# Fitting a minibinder to a bacterial GIY-YIG nuclease family protein

The site on this bacterial GIY-YIG nuclease family protein posed a mixed chemical problem. Oily side chains, which favor burial, lay beside arginines, which favor water or polar partners, and a 90-residue minibinder had to accommodate both. All structures and binding effects described here were computed, not measured in a laboratory.

Target sequence: MDQNMLNIGGRHFYGPYSFDEWAPPAEGGIYAILTGTGLMLNSEELLYLGISRNFADGRIGRFHYAYRSWLANSEPRGNLYIAIYPMPYASELQLALEEEKLVKLINPLCNQLHSPVMRSLFR

Starting binder: MRVRATAPNIEGLTEEVIEELIEYLEDAFRDGYEAESGESVSVTVRLTEDDDYMYFDYDVDSDDEDLIIEILEEIFGNMYPKEDVEIEVL

Backbone model:
């Protein structure tokens, strides 16, 4: 098991994992979409923050409403990674509050590019 | 071909959000269709609603009914529980 970790907004996320190859766990939490090598992180490499009630439910993929913006801002194009902060006992409300805190703190480009209402429609 | 997805009404959407949603729906369909078939497709989505439902009317320049329905099921599964969406050919 790979135990690589990233510090995002003061939290220790697991990853980064290759977006196309990762094996999502069946639990909820916060996820981060990144581009680059994933070994060095700054605000320019973190593209998007979101929450999931179950990382393994298939909603974090090519039909995600923001997926096109992730690709357009990846370097090289298609070089995407995901990191996760599992919160298996968090309620839906707790997840939404944590997401809002991190998005306001970091303000990733791909969160900025879309209406916040879209984020709430596609949780 | 004309296909309709029917789902529960989401009240309070502004015109700006509706425009972004329609753009997403068209782009996701086009990208998914090209990924599965290797061919480009022309698609237009129109949104109407009544008190209970939203109706997403797709006009697609393809006759591949099975592929169209498969892609719509994936798109709407990202927004609604599967049991809340009905897809029918018009």

## The loop after helix 2 and the strand behind the interface

On the matter of binder Tyr80→Arg, predicted binding improved greatly. Tyrosine had only grazed target Arg59. Arginine, despite nearing that like charge, formed a salt bridge with target Glu92, lay against target Leu121 and Arg123, and made a backbone-to-backbone hydrogen bond with Leu121. Binder Leu21 and Met79 also reached Leu121, suggesting a better-seated interface, although some contacts elsewhere lapsed. This variant became the running best.

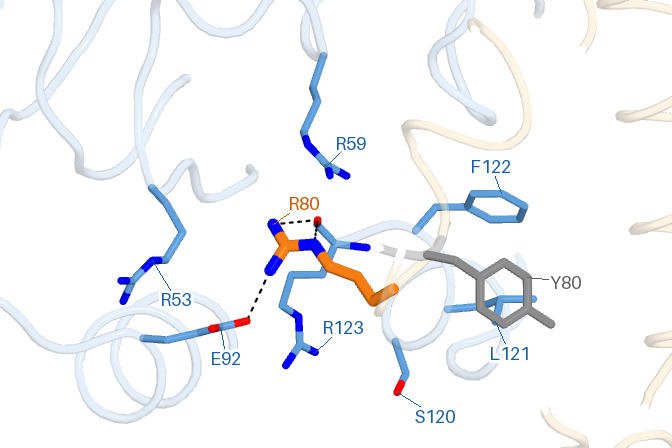
Tyr80→Arg near target Arg59, Glu92, Leu121 and Arg123, with the old side chain gray, the new one orange and target residues blue. These views use one predicted model apiece and draw its polar contacts as dashes; some don't hold up in repeat predictions, and the text doesn't count them.

Leu47→Ile, in strand 2, was predicted to make the binder less potent than the running best. Neither residue kept a steady hold on the target, so direct contacts did not explain this. Binder Met79 lost target Leu121, perhaps through an indirect shift.

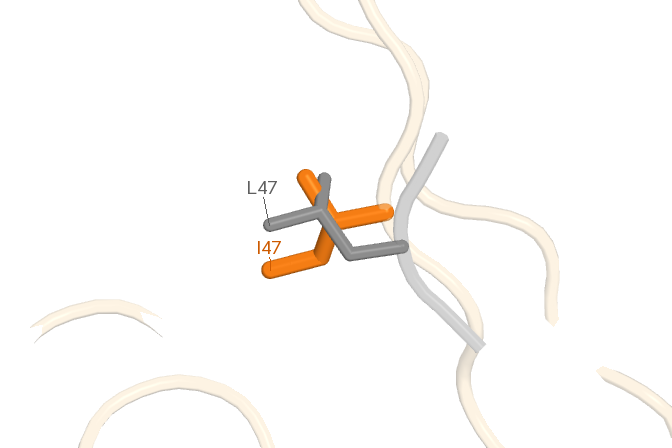
Leu47→Ile, with no target residue near enough to draw.

## The two helices and the adjoining loops

The variant combining Glu20→Asp and Asn78→Asp was judged worse in modelled binding. In helix 1, the shorter Asp20 kept a hydrogen bond to target His114 but lost the one to the backbone of target Ser115. In helix 2, Asp78 gained a salt bridge with target Arg59 but gave up hydrogen bonds to Arg59 and the target Phe63 backbone. Binder Arg80 also lost its salt bridge, and the substitutions' shares could not be separated.

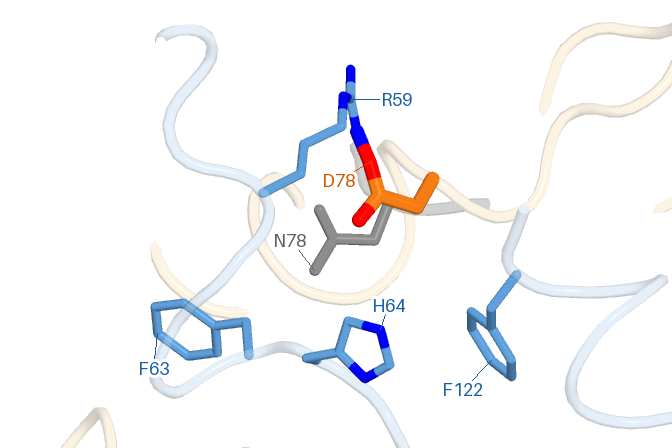
Asn78→Asp beside target Arg59, Phe63 and His64.

With Glu74→Gln in helix 2, the binder's predicted engagement was about preserved, and the running best stayed. Both side chains rested against target Phe63, so this contact apparently did not need a negative charge.

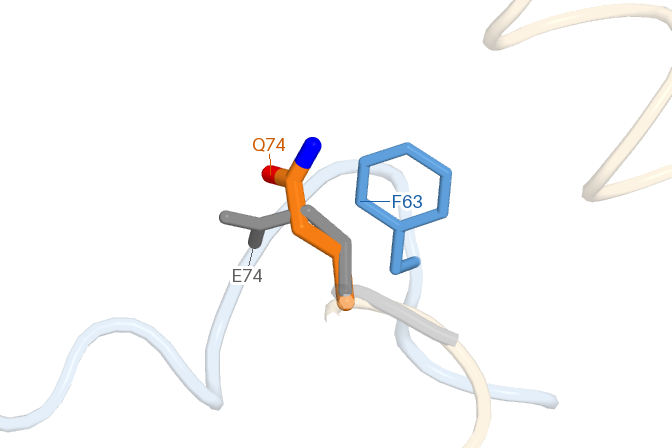
Glu74→Gln beside target Phe63.

For Met79→Gln, in the loop after helix 2, computed binding worsened sharply. Methionine had lain against target Leu121 and Phe122, whereas glutamine kept only Phe122, and binder Leu21 lost Leu121 too. A polar amide probably suited this oily patch poorly.

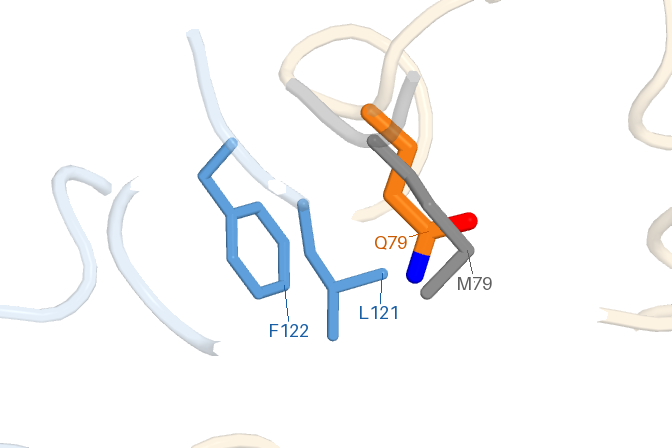
Met79→Gln beside target Leu121 and Phe122.

Carrying Ile75→Gly, the binder was expected to attach far less firmly. Isoleucine had covered target Phe63, which glycine scarcely reached. Removing the side chain likely left the ring exposed and may also have loosened helix 2.

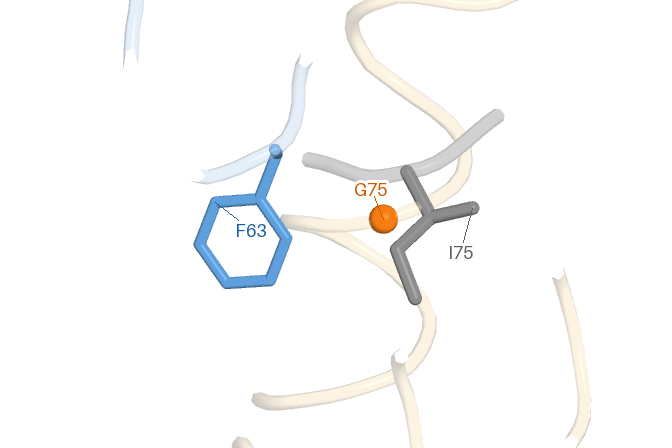
Ile75→Gly beside target Phe63.

With Glu11→Ile and Glu20→Arg together, predicted binding suffered badly. Loop residue 11 went from brushing target Val117 to having no steady contact. Arg20 lost the hydrogen bonds to target His114 and Ser115 and only skimmed target Met118. Arginine cannot accept hydrogen bonds as a carboxylate does, which made it the likelier cause, though it was not tested alone.

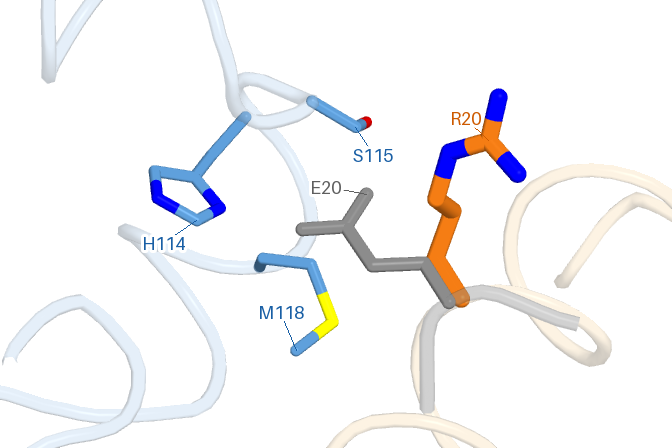
Glu20→Arg near target His114, Ser115 and Met118.

Met79→Asn rendered the modelled binder far less potent. Like glutamine, asparagine held target Phe122 but not Leu121, and binder Leu21, Tyr24 and Arg80 each lost a contact. A second amide thus supported the inference that this position needed a nonpolar side chain.

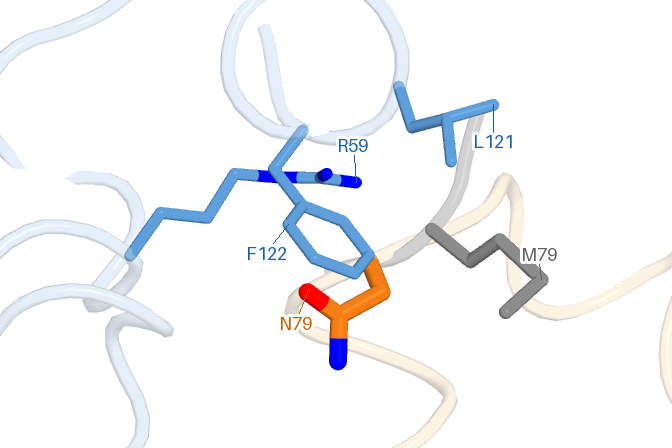
Met79→Asn near target Arg59, Leu121 and Phe122.

The variant with Met79→Arg and Arg80→Phe was judged far worse in predicted binding. Arg79 still lay against target Leu121 and Phe122 and added a hydrogen bond to the Leu121 backbone, but Phe80 kept none of Arg80's contacts. Either the charge on the oily patch or the loss at position 80 could have been responsible.

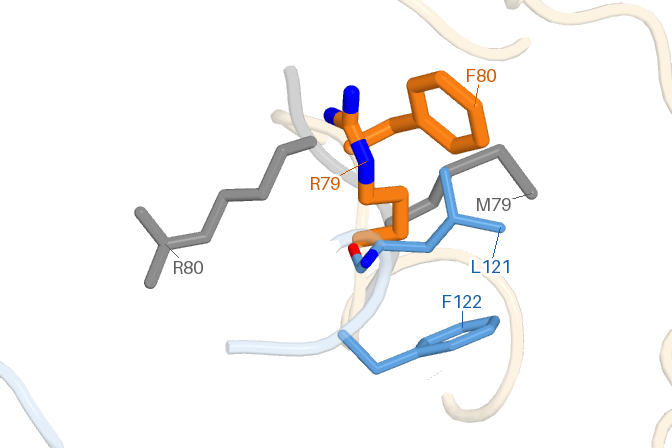
Met79→Arg and Arg80→Phe near target Leu121 and Phe122.

## Helix 1 and the target's arginine-rich loop

When the binder took on Ala28→Thr and Glu36→Asp, its predicted engagement was enhanced. Alanine had hardly reached target Phe63, while threonine pressed against Phe63 and target Arg68 and hydrogen-bonded to the latter. Its methyl and hydroxyl groups plausibly suited this border between ring and charge. Asp36 formed a salt bridge with target Arg62, where Glu36 had no steady partner in the running best. Neither substitution could be credited alone, and both were carried forward in the new running best.

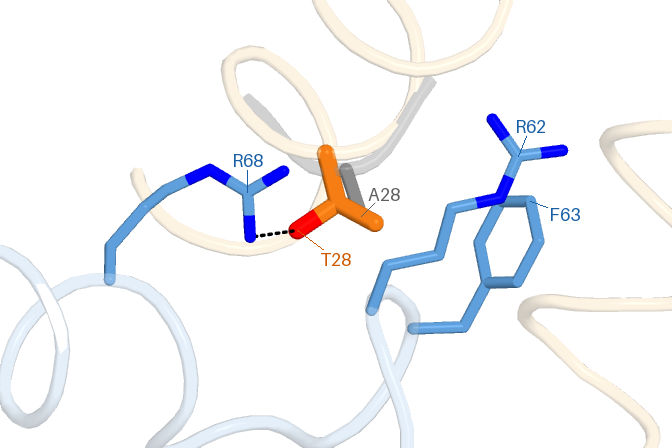
Ala28→Thr beside target Arg62, Phe63 and Arg68.

For Asp31→Leu with Asn78→Leu, computed binding worsened greatly. Leu31 touched target Arg68 but could not replace the aspartate's salt bridge. Leu78 lay against target Arg59 and Phe63 but lost the hydrogen bond to the Phe63 backbone. Together they traded polar pairings for nonpolar contact, apparently a poor exchange here.

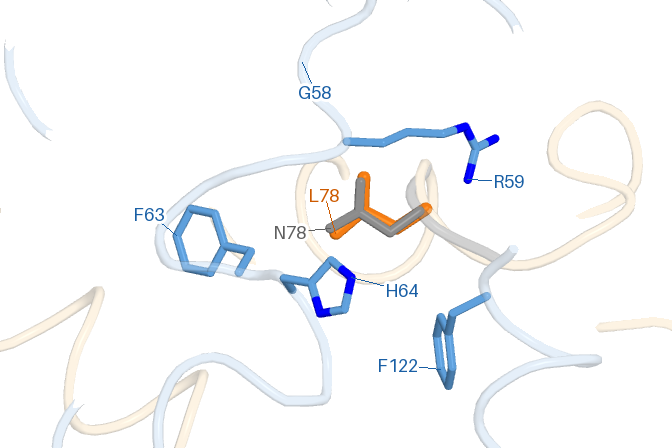
Asn78→Leu near target Arg59, Phe63 and His64.

Carrying Tyr24→Trp in helix 1, the binder was predicted to attach far less firmly. Both rings touched target Tyr65, Met118 and Phe122, but only tyrosine hydrogen-bonded to the target Phe63 backbone. Binder Glu20, Leu21 and Met79 each lost some packing, so the larger ring may also have displaced its neighbors.

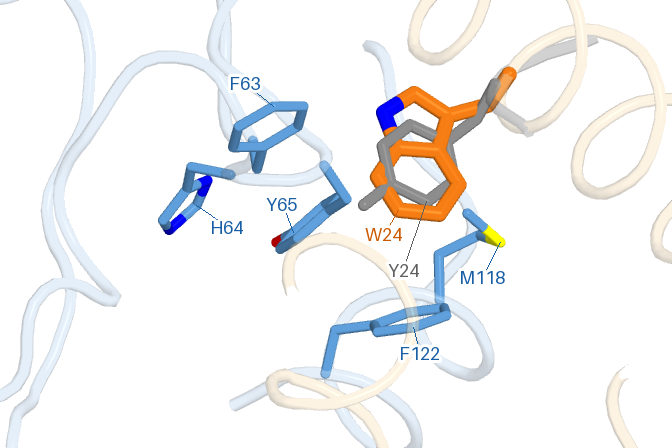
Tyr24→Trp among target Phe63, Tyr65, Met118 and Phe122.

## Contacts along both sides of the site

With Glu20→Asp alone, predicted binding suffered. Glutamate had hydrogen-bonded to target His114 and the Ser115 backbone while lying against Met118, but aspartate only grazed all three. The charge was unchanged, so reach probably mattered.

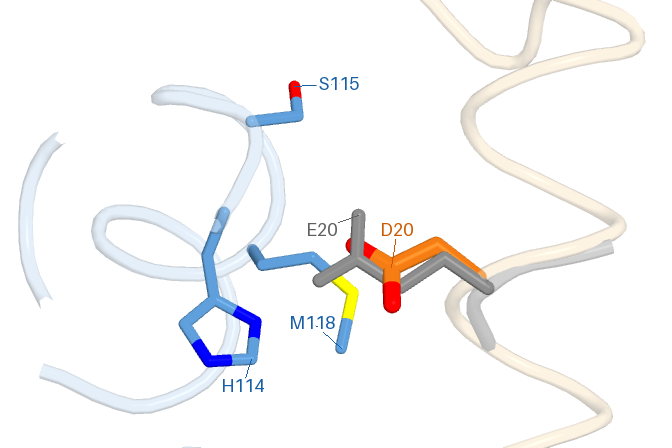
Glu20→Asp near target His114, Ser115 and Met118.

Asn78→Phe made the modelled binder less potent. The ring spread over target Gly58, Arg59 and Phe63, and the backbone hydrogen bond to Arg59 survived, but the bond to the Phe63 backbone did not. Aspartate and leucine had lost that bond too, suggesting that the asparagine amide supplied something extra surface could not.

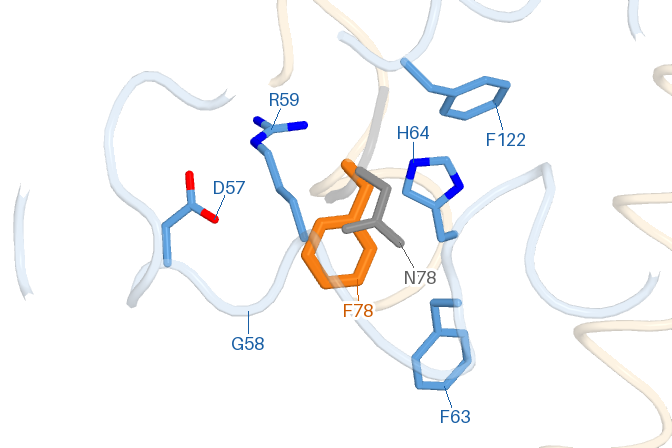
Asn78→Phe near target Gly58, Arg59 and Phe63.

The variant with Glu20→Lys and Met79→Leu was judged far worse in computed binding. Lys20, like arginine earlier, lost both hydrogen bonds and just skimmed target Met118. Leu79 retained target Leu121 and Phe122, though binder Asn78 lost its bond to the target Phe63 backbone. The contacts pointed toward lysine without clearing leucine.

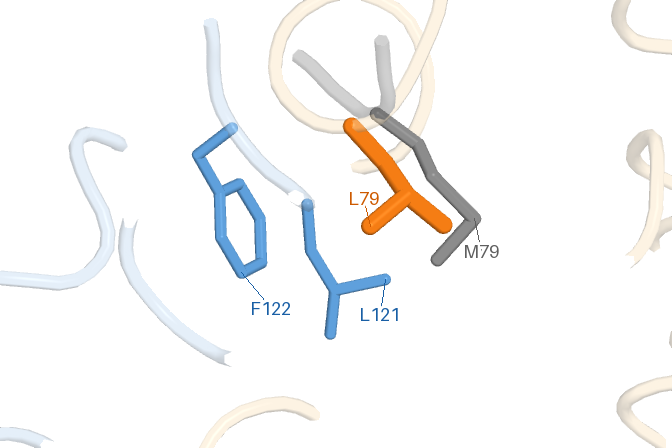
Met79→Leu beside target Leu121 and Phe122.

When the binder took on Tyr24→His, its predicted engagement was severely impaired. Histidine kept the contacts with target Tyr65, Met118 and Phe122 but missed the Phe63 backbone, and binder Met79 lost target Leu121. A smaller and a larger ring had now lost the same hydrogen bond, implicating tyrosine's hydroxyl.

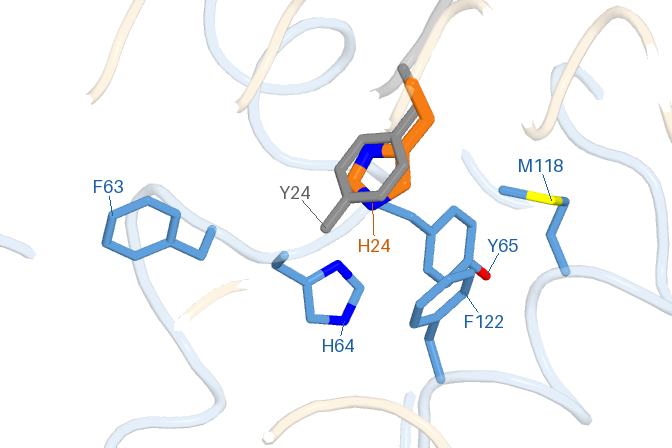
Tyr24→His among target Phe63, Tyr65, Met118 and Phe122.

For Glu74→Arg, computed binding worsened sharply. Arginine still rested on target Phe63, but despite some new contacts elsewhere, the salt bridges from binder Asp31 and Asp36 to target Arg68 and Arg62 disappeared. Since neutral glutamine had been tolerated, the added positive charge or bulk may have shifted the binder against this arginine-rich surface.

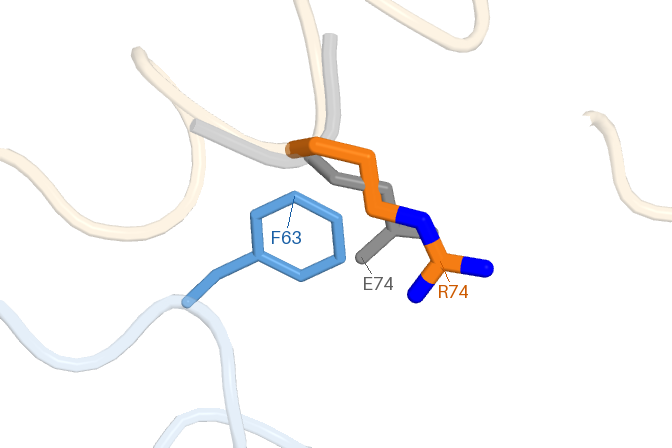
Glu74→Arg beside target Phe63.

## What the target asks of a binder

The best design overall carried Tyr80→Arg, Ala28→Thr and Glu36→Asp. Its interface was modelled with confidence, and its predicted binding was far better than that of the starting binder.

Final binder: MRVRATAPNIEGLTEEVIEELIEYLEDTFRDGYEADSGESVSVTVRLTEDDDYMYFDYDVDSDDEDLIIEILEEIFGNMRPKEDVEIEVL

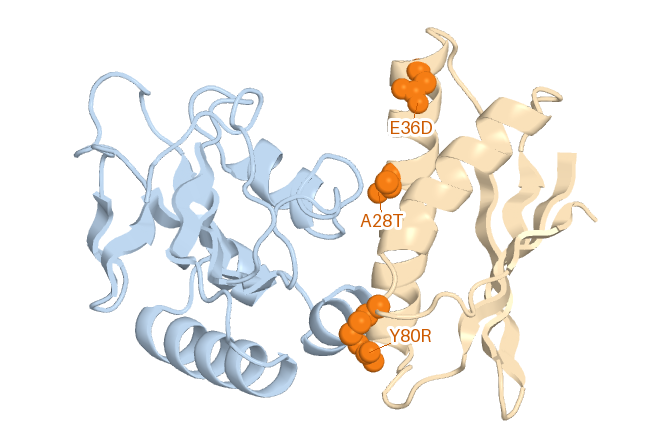
The whole final complex, with the target pale blue, the binder pale orange and side chains that differ from the start as orange spheres.

The predictions favored nonpolar cover for the target's oily patches: binder Leu21 and Met79 against target Leu121 and Phe122, and binder Ile75 against target Phe63. Binder Tyr24 joined these regions, its ring among the hydrophobic residues and its hydroxyl apparently reaching the Phe63 backbone.

Around that core, they favored polar side chains of the right length: binder Glu20 for target His114 and Ser115, and binder Asn78 for the Phe63 backbone. Binder Thr28, Asp31 and Asp36 met target Arg68 and Arg62, though none was tested alone. Arginine was favored over tyrosine at binder position 80, but its only steady contact in the final model was the backbone bond to target Leu121, so the earlier salt bridge may not explain its benefit.

The predictions argued against amides at binder position 79, glycine at 75, other rings at 24 and isoleucine at 47. They also disfavored shortening Glu20, placing a positive charge at 74 or probably at 20, and exchanging a well-placed hydrogen bond for hydrophobic bulk.